Client: The site on this acyltransferase from Tetragenococcus halophilus mixes hydrophobic strands with charged side chains and polar loops. How does a binder cover the greasy parts while satisfying their polar neighbours?

The target is: MYIGKTRNSKVEVKVTLHNNSLVFFNDGCTFNKSSTFIASEGKDIVVGRDVMFSSGCWLRNSDVHMIYDENKRRINESSDIIIGDHVWVGQNSYILKGSCIGSGSIIGLGSVVAKNIETNSSNAGNPVKKIKDHIFWDRQSSHFFVEKDTKKIKYM

The starting 84-residue minibinder is: MLKYYYPAKPKIEDGEVVYVIVGPPKPLPKKKVKDITIDEAVRILAKGKLSEKEEEEQRDYLAYLQAERGIKILDEFYKKYGRN

Co-folded model of the target and the binder:
């Protein structure tokens, strides 16, 4: 596990690794309690800059058990999870193997992600579906909203 | 370039490697020290037989290897999907 510099005063995450796997967090990521990251089969979970993890996020890049087709070929190999920059991962979201999450996107509360997510999009549901394109989100609490600050919102 | 990281110690729980954060953030080493894999570095640390100085050095080296691997994967991702 690697965690870059964060604004959190304390970092509280559960990370479980198997088979020469990596969980990597670049600088500026923040963690609200109880998030779990599980990587297996030499596949990784790799997270860009300034990602916001809400409470109870669950990321897993493996199904753990093998699934075979009628020709006895394995069909459920582990696959990397990659999250870009400035992604908001909503509370109790599940991000599954092979998901690539574009920078600036939002994963809504309670979502199940098992596919690629476009940059600067808002997404929610089980299975996850795109709600809106061309969005920007800001870490600033709505308690401190000032109209002039909207000019400072930019991609990360 | 990553300048700081949280030191973490691997341990084995129920046949799984679990990481525990063991200190405040510290500077990332600027150079490669050993030519070993991440898995080899994890096994050395997980044995729990190193001195305090040796363990700190091994954790710093592990962090260098992990940063190198993670950055490479992100650079490939950005080429494919862009940063924004």
């Amino acid at each position: 596990m690697y965690i870059g510099k964060t604004r959190n005063s304390k970092v509280e995450v559960k990370v479980t690794l198997h088979n020469n796997s990596l969980v990597f967090f670049n600088d500026g990521c923040t963690f609200n309690k109880s998030s779990t990251f599980i990587a297996s089969e030499g596949k990784d979970i790799v997270v860009g800059r300034d990602v916001m993890f809400s409470s109870g996020c669950w990321l897993r890049n493996s199904d753990v058990h093998m699934i075979y087709d009628e020709n006895k070929r394995r069909i459920n190999e582990s696959s990397d999870i990659i999250i870009g920059d400035h992604v908001w991962v909503g509370q109790n979201s599940y991000i599954l193997k092979g998901s690539c999450i574009g920078s600036g996107s939002i994963i809504g509360l309670g979502s199940v992600v098992a596919k690629n997510i476009e940059t600067n999009s808002s997404n929610a549901g089980n299975p996850v579906k795109k709600i809106k394109d061309h969005i920007f989100w800001d870490r600033q609490s709505s308690h401190f909203f000032v109209e002039k600050d909207t000019k400072k919102i930019k991609y990360m | 370039m990553l300048k700081y990281y949280y030191p973490a110690k691997p341990k084995i729980e129920d046949g799984e490697v679990v990481y525990v954060i063991v200190g405040p953030p510290k500077p990332l080493p600027k150079k490669k020290v050993k030519d070993i894999t991440i898995d080899e570095a994890v096994r050395i640390l997980a044995k729990g037989k190193l001195s305090e100085k040796e363990e700190e050095e091994q954790r710093d080296y592990l962090a260098y290897l992990q940063a190198e691997r993670g950055i490479k994967i992100l650079d490939e991702f950005y080429k494919k999907y862009g940063r924004n």

Consultant: Every structure and binding outcome here is a computer prediction, not a measurement. Each variant makes substitutions in the incumbent, the best binder so far, and is compared with it.

Client: How would G15I with R69Q change engagement with the target?

Consultant: Predicted engagement weakens sharply. R69, on binder helix 2, forms a salt bridge with target D44, hydrogen-bonds to the backbone of target N20 and rests against target L22. Glutamine lacks the charge, but the variant has no reliable placement, and the loop substitution G15I may share the blame.

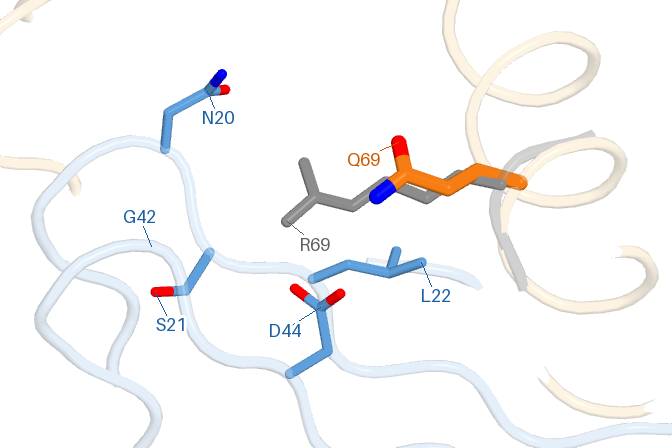
R69Q near target N20, L22 and D44, with the old side chain gray, the new one orange and target residues blue. These views use one predicted model apiece and draw its polar contacts as dashes; only those that persist from model to model count as bonds in the text.

Client: Is binding preserved with A8V and D39Q?

Consultant: Preserved and improved, the model says, so this becomes the incumbent. Binder position 8, on strand 1, still grazes target M1, and position 39, on helix 1, still meets target N20. These unchanged contacts don't explain the gain.

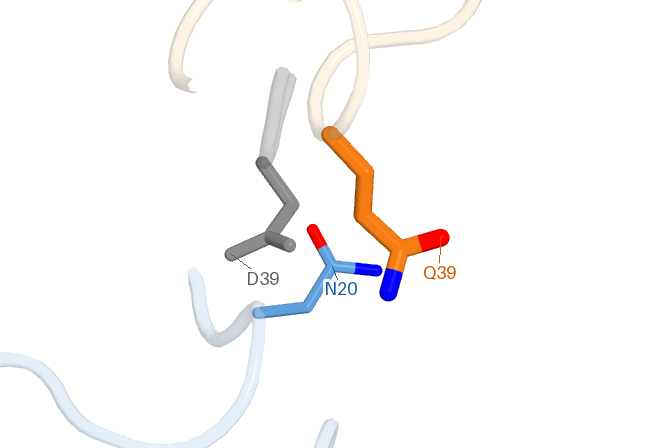
D39Q beside target N20.

Client: Do V8R and L74K push affinity up or down?

Consultant: Far down, by prediction. L74 on binder helix 2 covers a largely hydrophobic patch including target F24, V46 and V47, where burying lysine's charge is probably costly. No dependable pose emerges, however, and V8R adds a charge too.

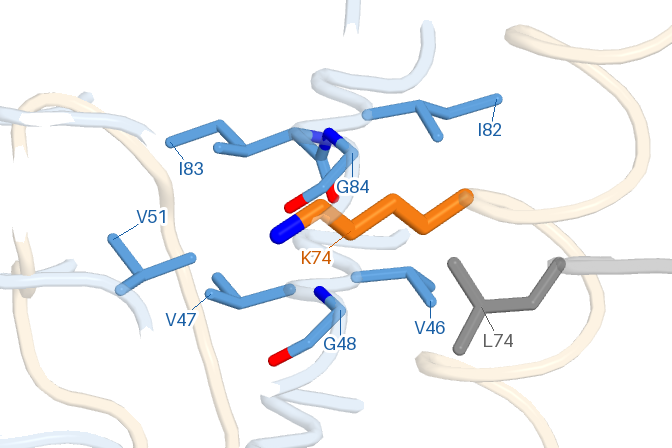
L74K, overlaid on the earlier pose, near target V46, V47, G48 and I82.

Client: How does Y19F with F77Y fare against the incumbent?

Consultant: It is predicted to fare worse. Binder residue 19, on strand 2, loses a hydroxyl but still touches target M1 and L17. Residue 77, on helix 2, gains one and stays against target I82, G84 and C100. New hydrogen bonds appear elsewhere, so the contacts leave the decline unexplained.

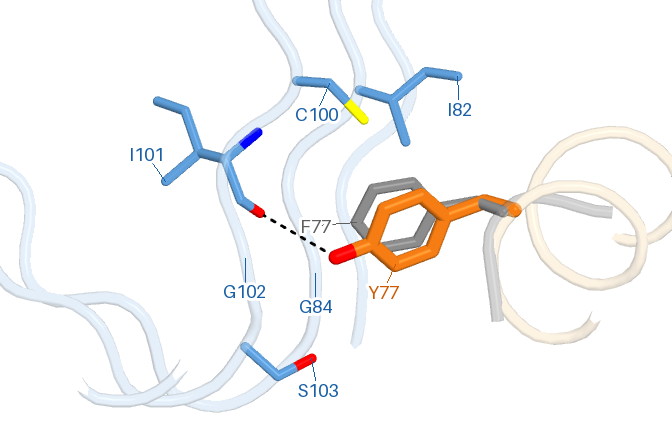
F77Y beside target I82, G84 and C100.

Client: Could R69A with G70M boost binding?

Consultant: No, computed binding drops greatly, with no trustworthy pose. Alanine cannot form the salt bridge to target D44. Binder G70 lies just off target L22, F24 and V46, so methionine may also crowd the helix's approach.

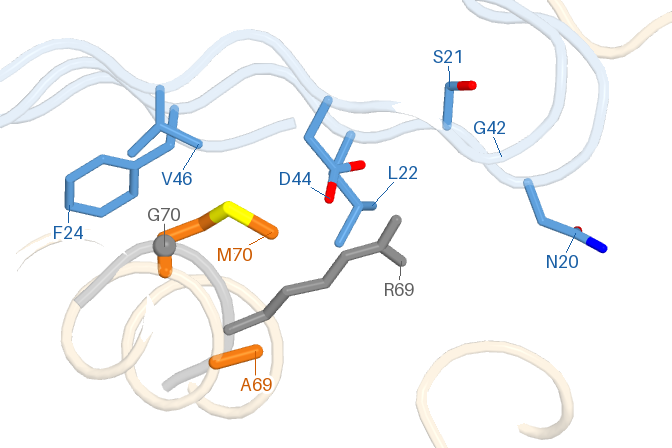
G70M and R69A near target L22, F24, D44 and V46.

Client: True or false: E16Q with I71V changes binding very little.

Consultant: True in the model, and the incumbent stays. Binder residue 16, on strand 2, gives up a marginal contact with target T16, while the shorter valine on helix 2 only skims target F24. Neither contact seems decisive here.

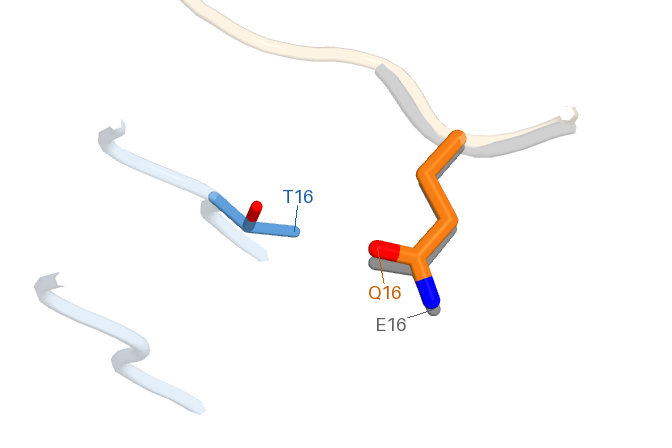
E16Q near target T16.

Client: What would L28I and L74F do to engagement?

Consultant: They greatly weaken predicted engagement. Binder loop residue 28 gains contact with target Y2, but the ring at 74 loses target F24, N26 and V47 while reaching G84. Binder Y78 and R83 also lose interactions with target D85. Hydrophobicity alone may not replace leucine's shape.

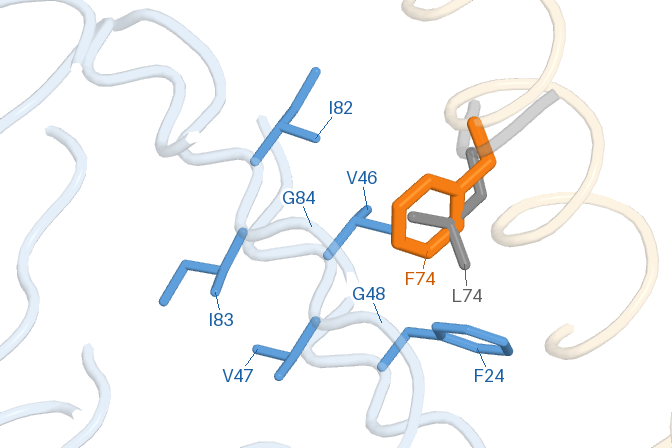
L74F among target F24, V46, G48 and G84.

Client: Does binding survive R69G with F77Y?

Consultant: No, it is predicted to fall steeply, and the binder's placement becomes uncertain. Glycine removes the charge that pairs with target D44 and may loosen the helix, though the tyrosine could contribute too.

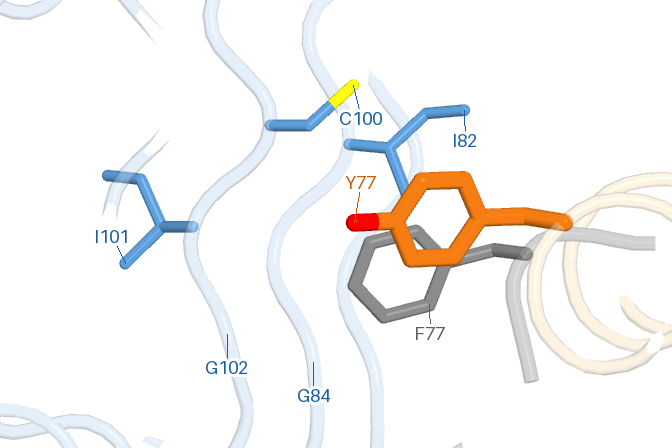
F77Y near target I82, C100 and I101.

Client: Which way do E16Y and Y78W move affinity?

Consultant: Down, in the prediction. Binder Y16 finds no steady partner. On helix 2, Y78 hydrogen-bonds to target D85, whereas tryptophan hardly reaches it, suggesting that the hydroxyl suits this carboxylate. Binder L74 and F77 also lose some packing.

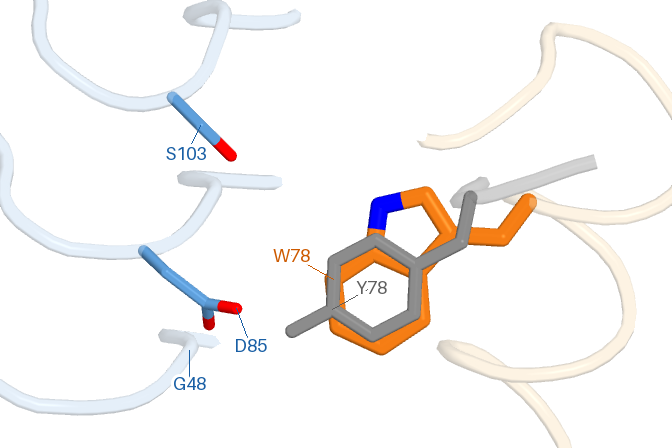
Y78W near target G48, D85 and S103.

Client: How does A63W with R83K compare with the incumbent?

Consultant: Its modelled binding is far worse. Tryptophan on helix 2 gains contact with target Y2, but lysine in the binder's tail loses arginine's salt bridge to target D85. Either the lost pairing or the added bulk could be responsible.

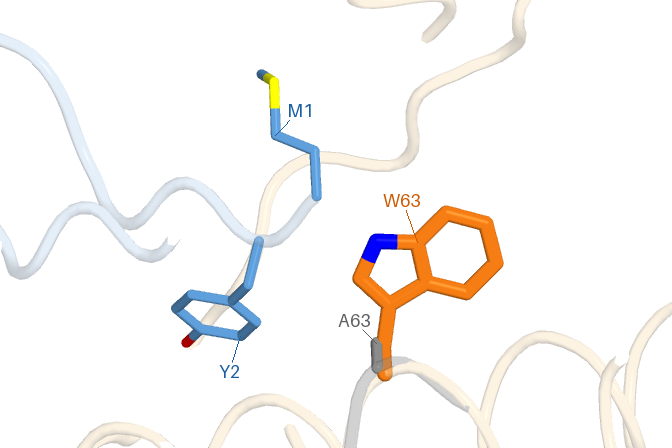
A63W beside target M1 and Y2.

Client: Could Q39R with A63V tighten binding?

Consultant: No, the expected binding is weaker. Valine rests against target Y2, but arginine largely gives up glutamine's contact with target N20. Extra contact from binder position 63 again brings no net benefit.

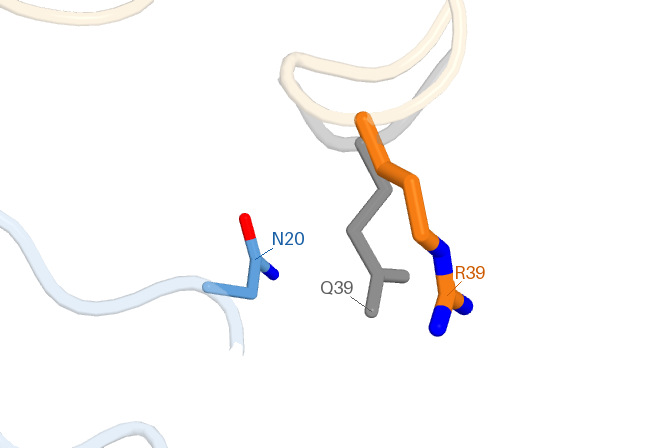
Q39R near target N20.

Client: True or false: A67F with I73L makes little difference.

Consultant: False; predicted binding improves, and both helix 2 substitutions join the incumbent. Binder A67 touches only target Y2, whereas phenylalanine spans target Y2 and F24, plausibly forming an aromatic cluster. Binder L73 keeps target D44 and V46 but loses I82, and binder F77 gains target I101. Neither substitution can take sole credit.

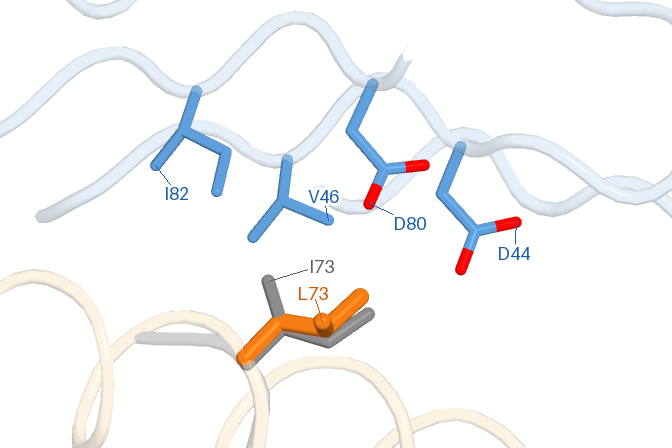
I73L near target D44, V46, D80 and I82.

Client: How would I21S with F77Y alter engagement?

Consultant: It weakens in the model. Serine on strand 2 adds hydrogen bonds to the backbone of target V11, but binder Y77 loses target G84 and I101, and binder E16 loses target T16 and H18. F77Y recurs in weaker variants, so its hydroxyl may suit this patch poorly, although it never appears alone.

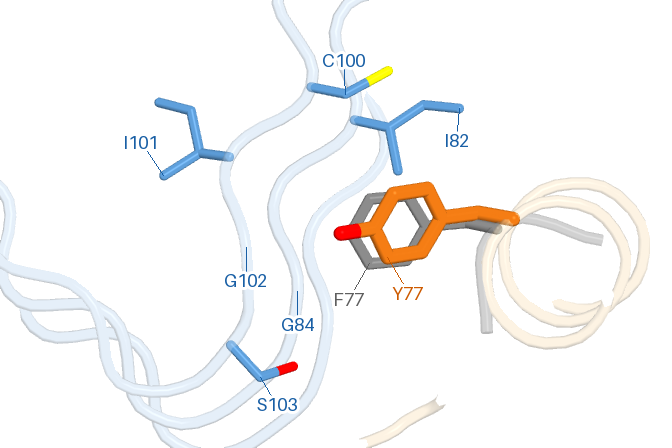
F77Y with target I82, G84, C100 and I101.

Client: Is binding maintained with Y4F and V8I?

Consultant: No, predicted binding is reduced. Binder loop residue 4 keeps its backbone hydrogen bond with target K5 but stops packing against it. Isoleucine, despite being larger, makes less contact with target M1 than the incumbent's V8 now does. Both losses may matter.

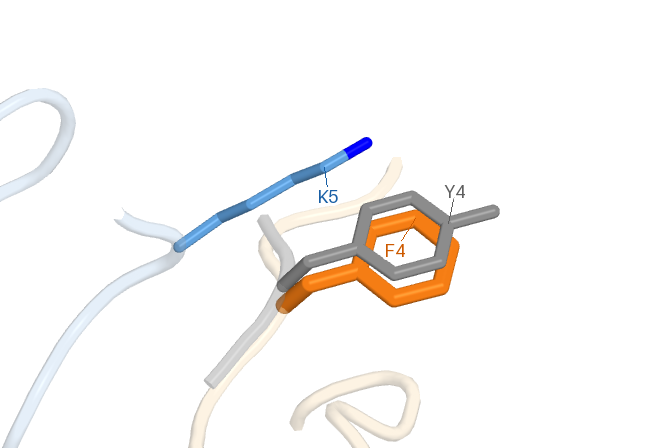
Y4F beside target K5.

Client: Would A63I with Q66K raise or lower affinity?

Consultant: Lower it, the model suggests. Q66 on binder helix 2 lies against target M1, Y2 and L22, and lysine retains only L22. Isoleucine picks up target Y2, apparently without compensating, while binder Y6 and E16 also lose contacts.

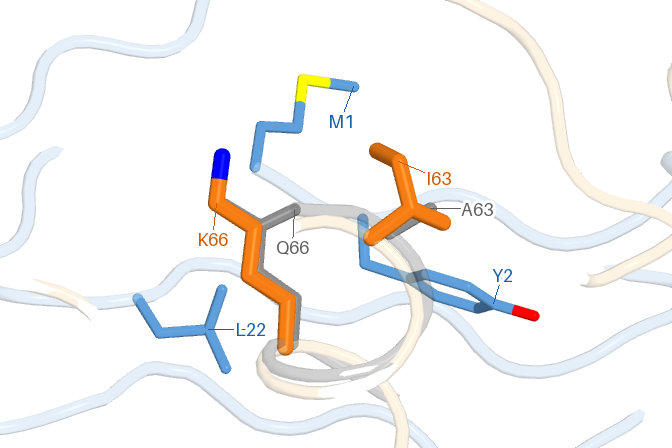
Q66K and A63I near target M1, Y2 and L22.

Client: How does the Y19F, Q66M variant fare?

Consultant: Far worse, by prediction. Both positions keep their packing partners, but phenylalanine loses the hydrogen bond that this incumbent's Y19 makes to the backbone of target M1. That points to the hydroxyl, although replacing glutamine's polar amide may also cost something.

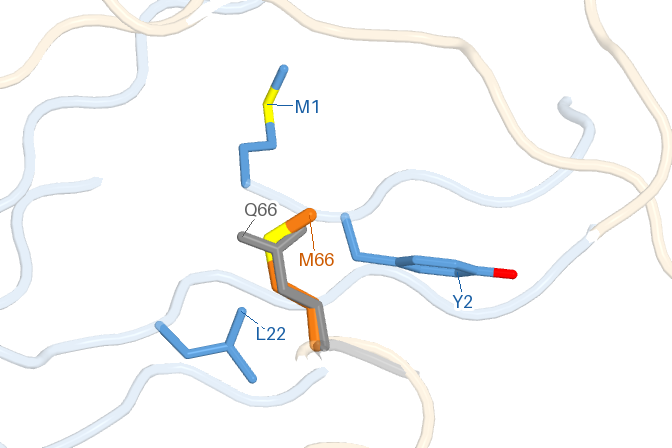
Q66M beside target M1, Y2 and L22.

Client: Might Q66F with G70I strengthen binding?

Consultant: No, computed binding is much weaker. Isoleucine presses on target L22 and F24, while binder F66 loses target M1 and Y2. Farther away, binder K3 loses its salt bridge to target D27, and binder Y4 releases target K5. The added bulk may shift the whole binder.

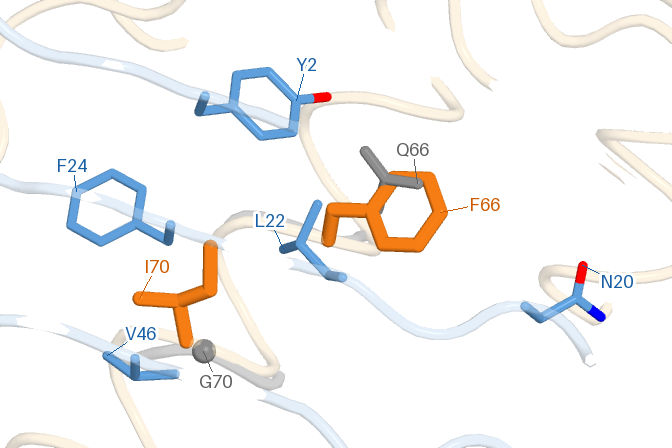
Q66F and G70I near target Y2, L22 and F24, with the old binder overlaid on the new pose.

Client: True or false: E16R with Y19L leaves binding much the same.

Consultant: False; predicted binding deteriorates greatly. Arginine loses glutamate's packing and hydrogen bond with target H18. Leucine gains a backbone hydrogen bond with target V15 but, like phenylalanine, cannot supply tyrosine's bond to target M1. These polar losses plausibly contribute.

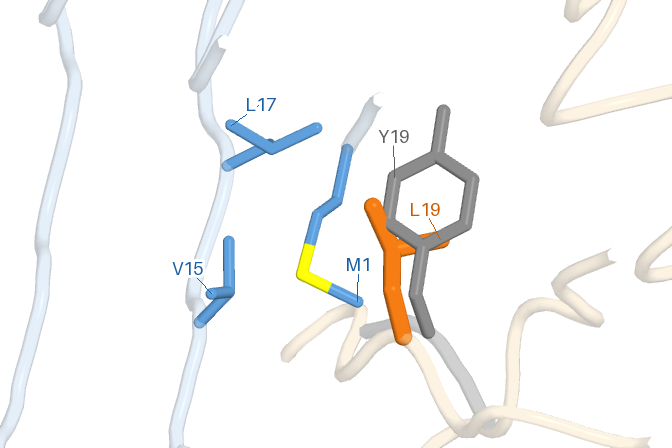
Y19L near target M1, V15 and L17.

Client: Which design comes out best overall?

Consultant: The one carrying A8V, D39Q, A67F and I73L. Its predicted binding is far better than the starting design's, and its interface is modelled with confidence.

Its sequence is: MLKYYYPVKPKIEDGEVVYVIVGPPKPLPKKKVKDITIQEAVRILAKGKLSEKEEEEQRDYLAYLQFERGIKLLDEFYKKYGRN

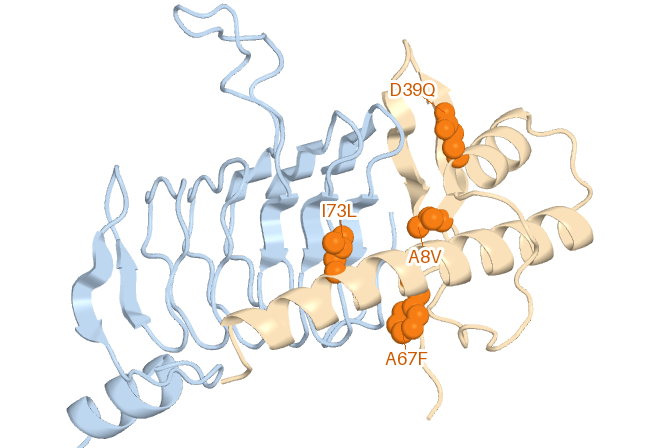
The final complex, with the target pale blue, the binder pale orange and side chains that differ from the start as orange spheres.

Client: What does this target want from a binder?

Consultant: The predictions favor a helix with well-fitted hydrophobic side chains: F67 against target Y2 and F24, L73 and L74 around target V46, and F77 against target I82 and C100. Along that helix they favor glutamine at 66, tiny glycine at 70, and partners for the target's acids, with R69 meeting target D44 and Y78 meeting target D85.

Elsewhere, binder Y4, Y6 and V17 pair with the target's backbone, Y19 offers a hydroxyl to target M1, and E16 bonds to target H18. The predictions discourage removing the charge at binder position 69, lysine or phenylalanine at 74, tyrosine at 77, and extra bulk at 63 or 70. Because the substitutions come in pairs, each single-position preference remains an inference.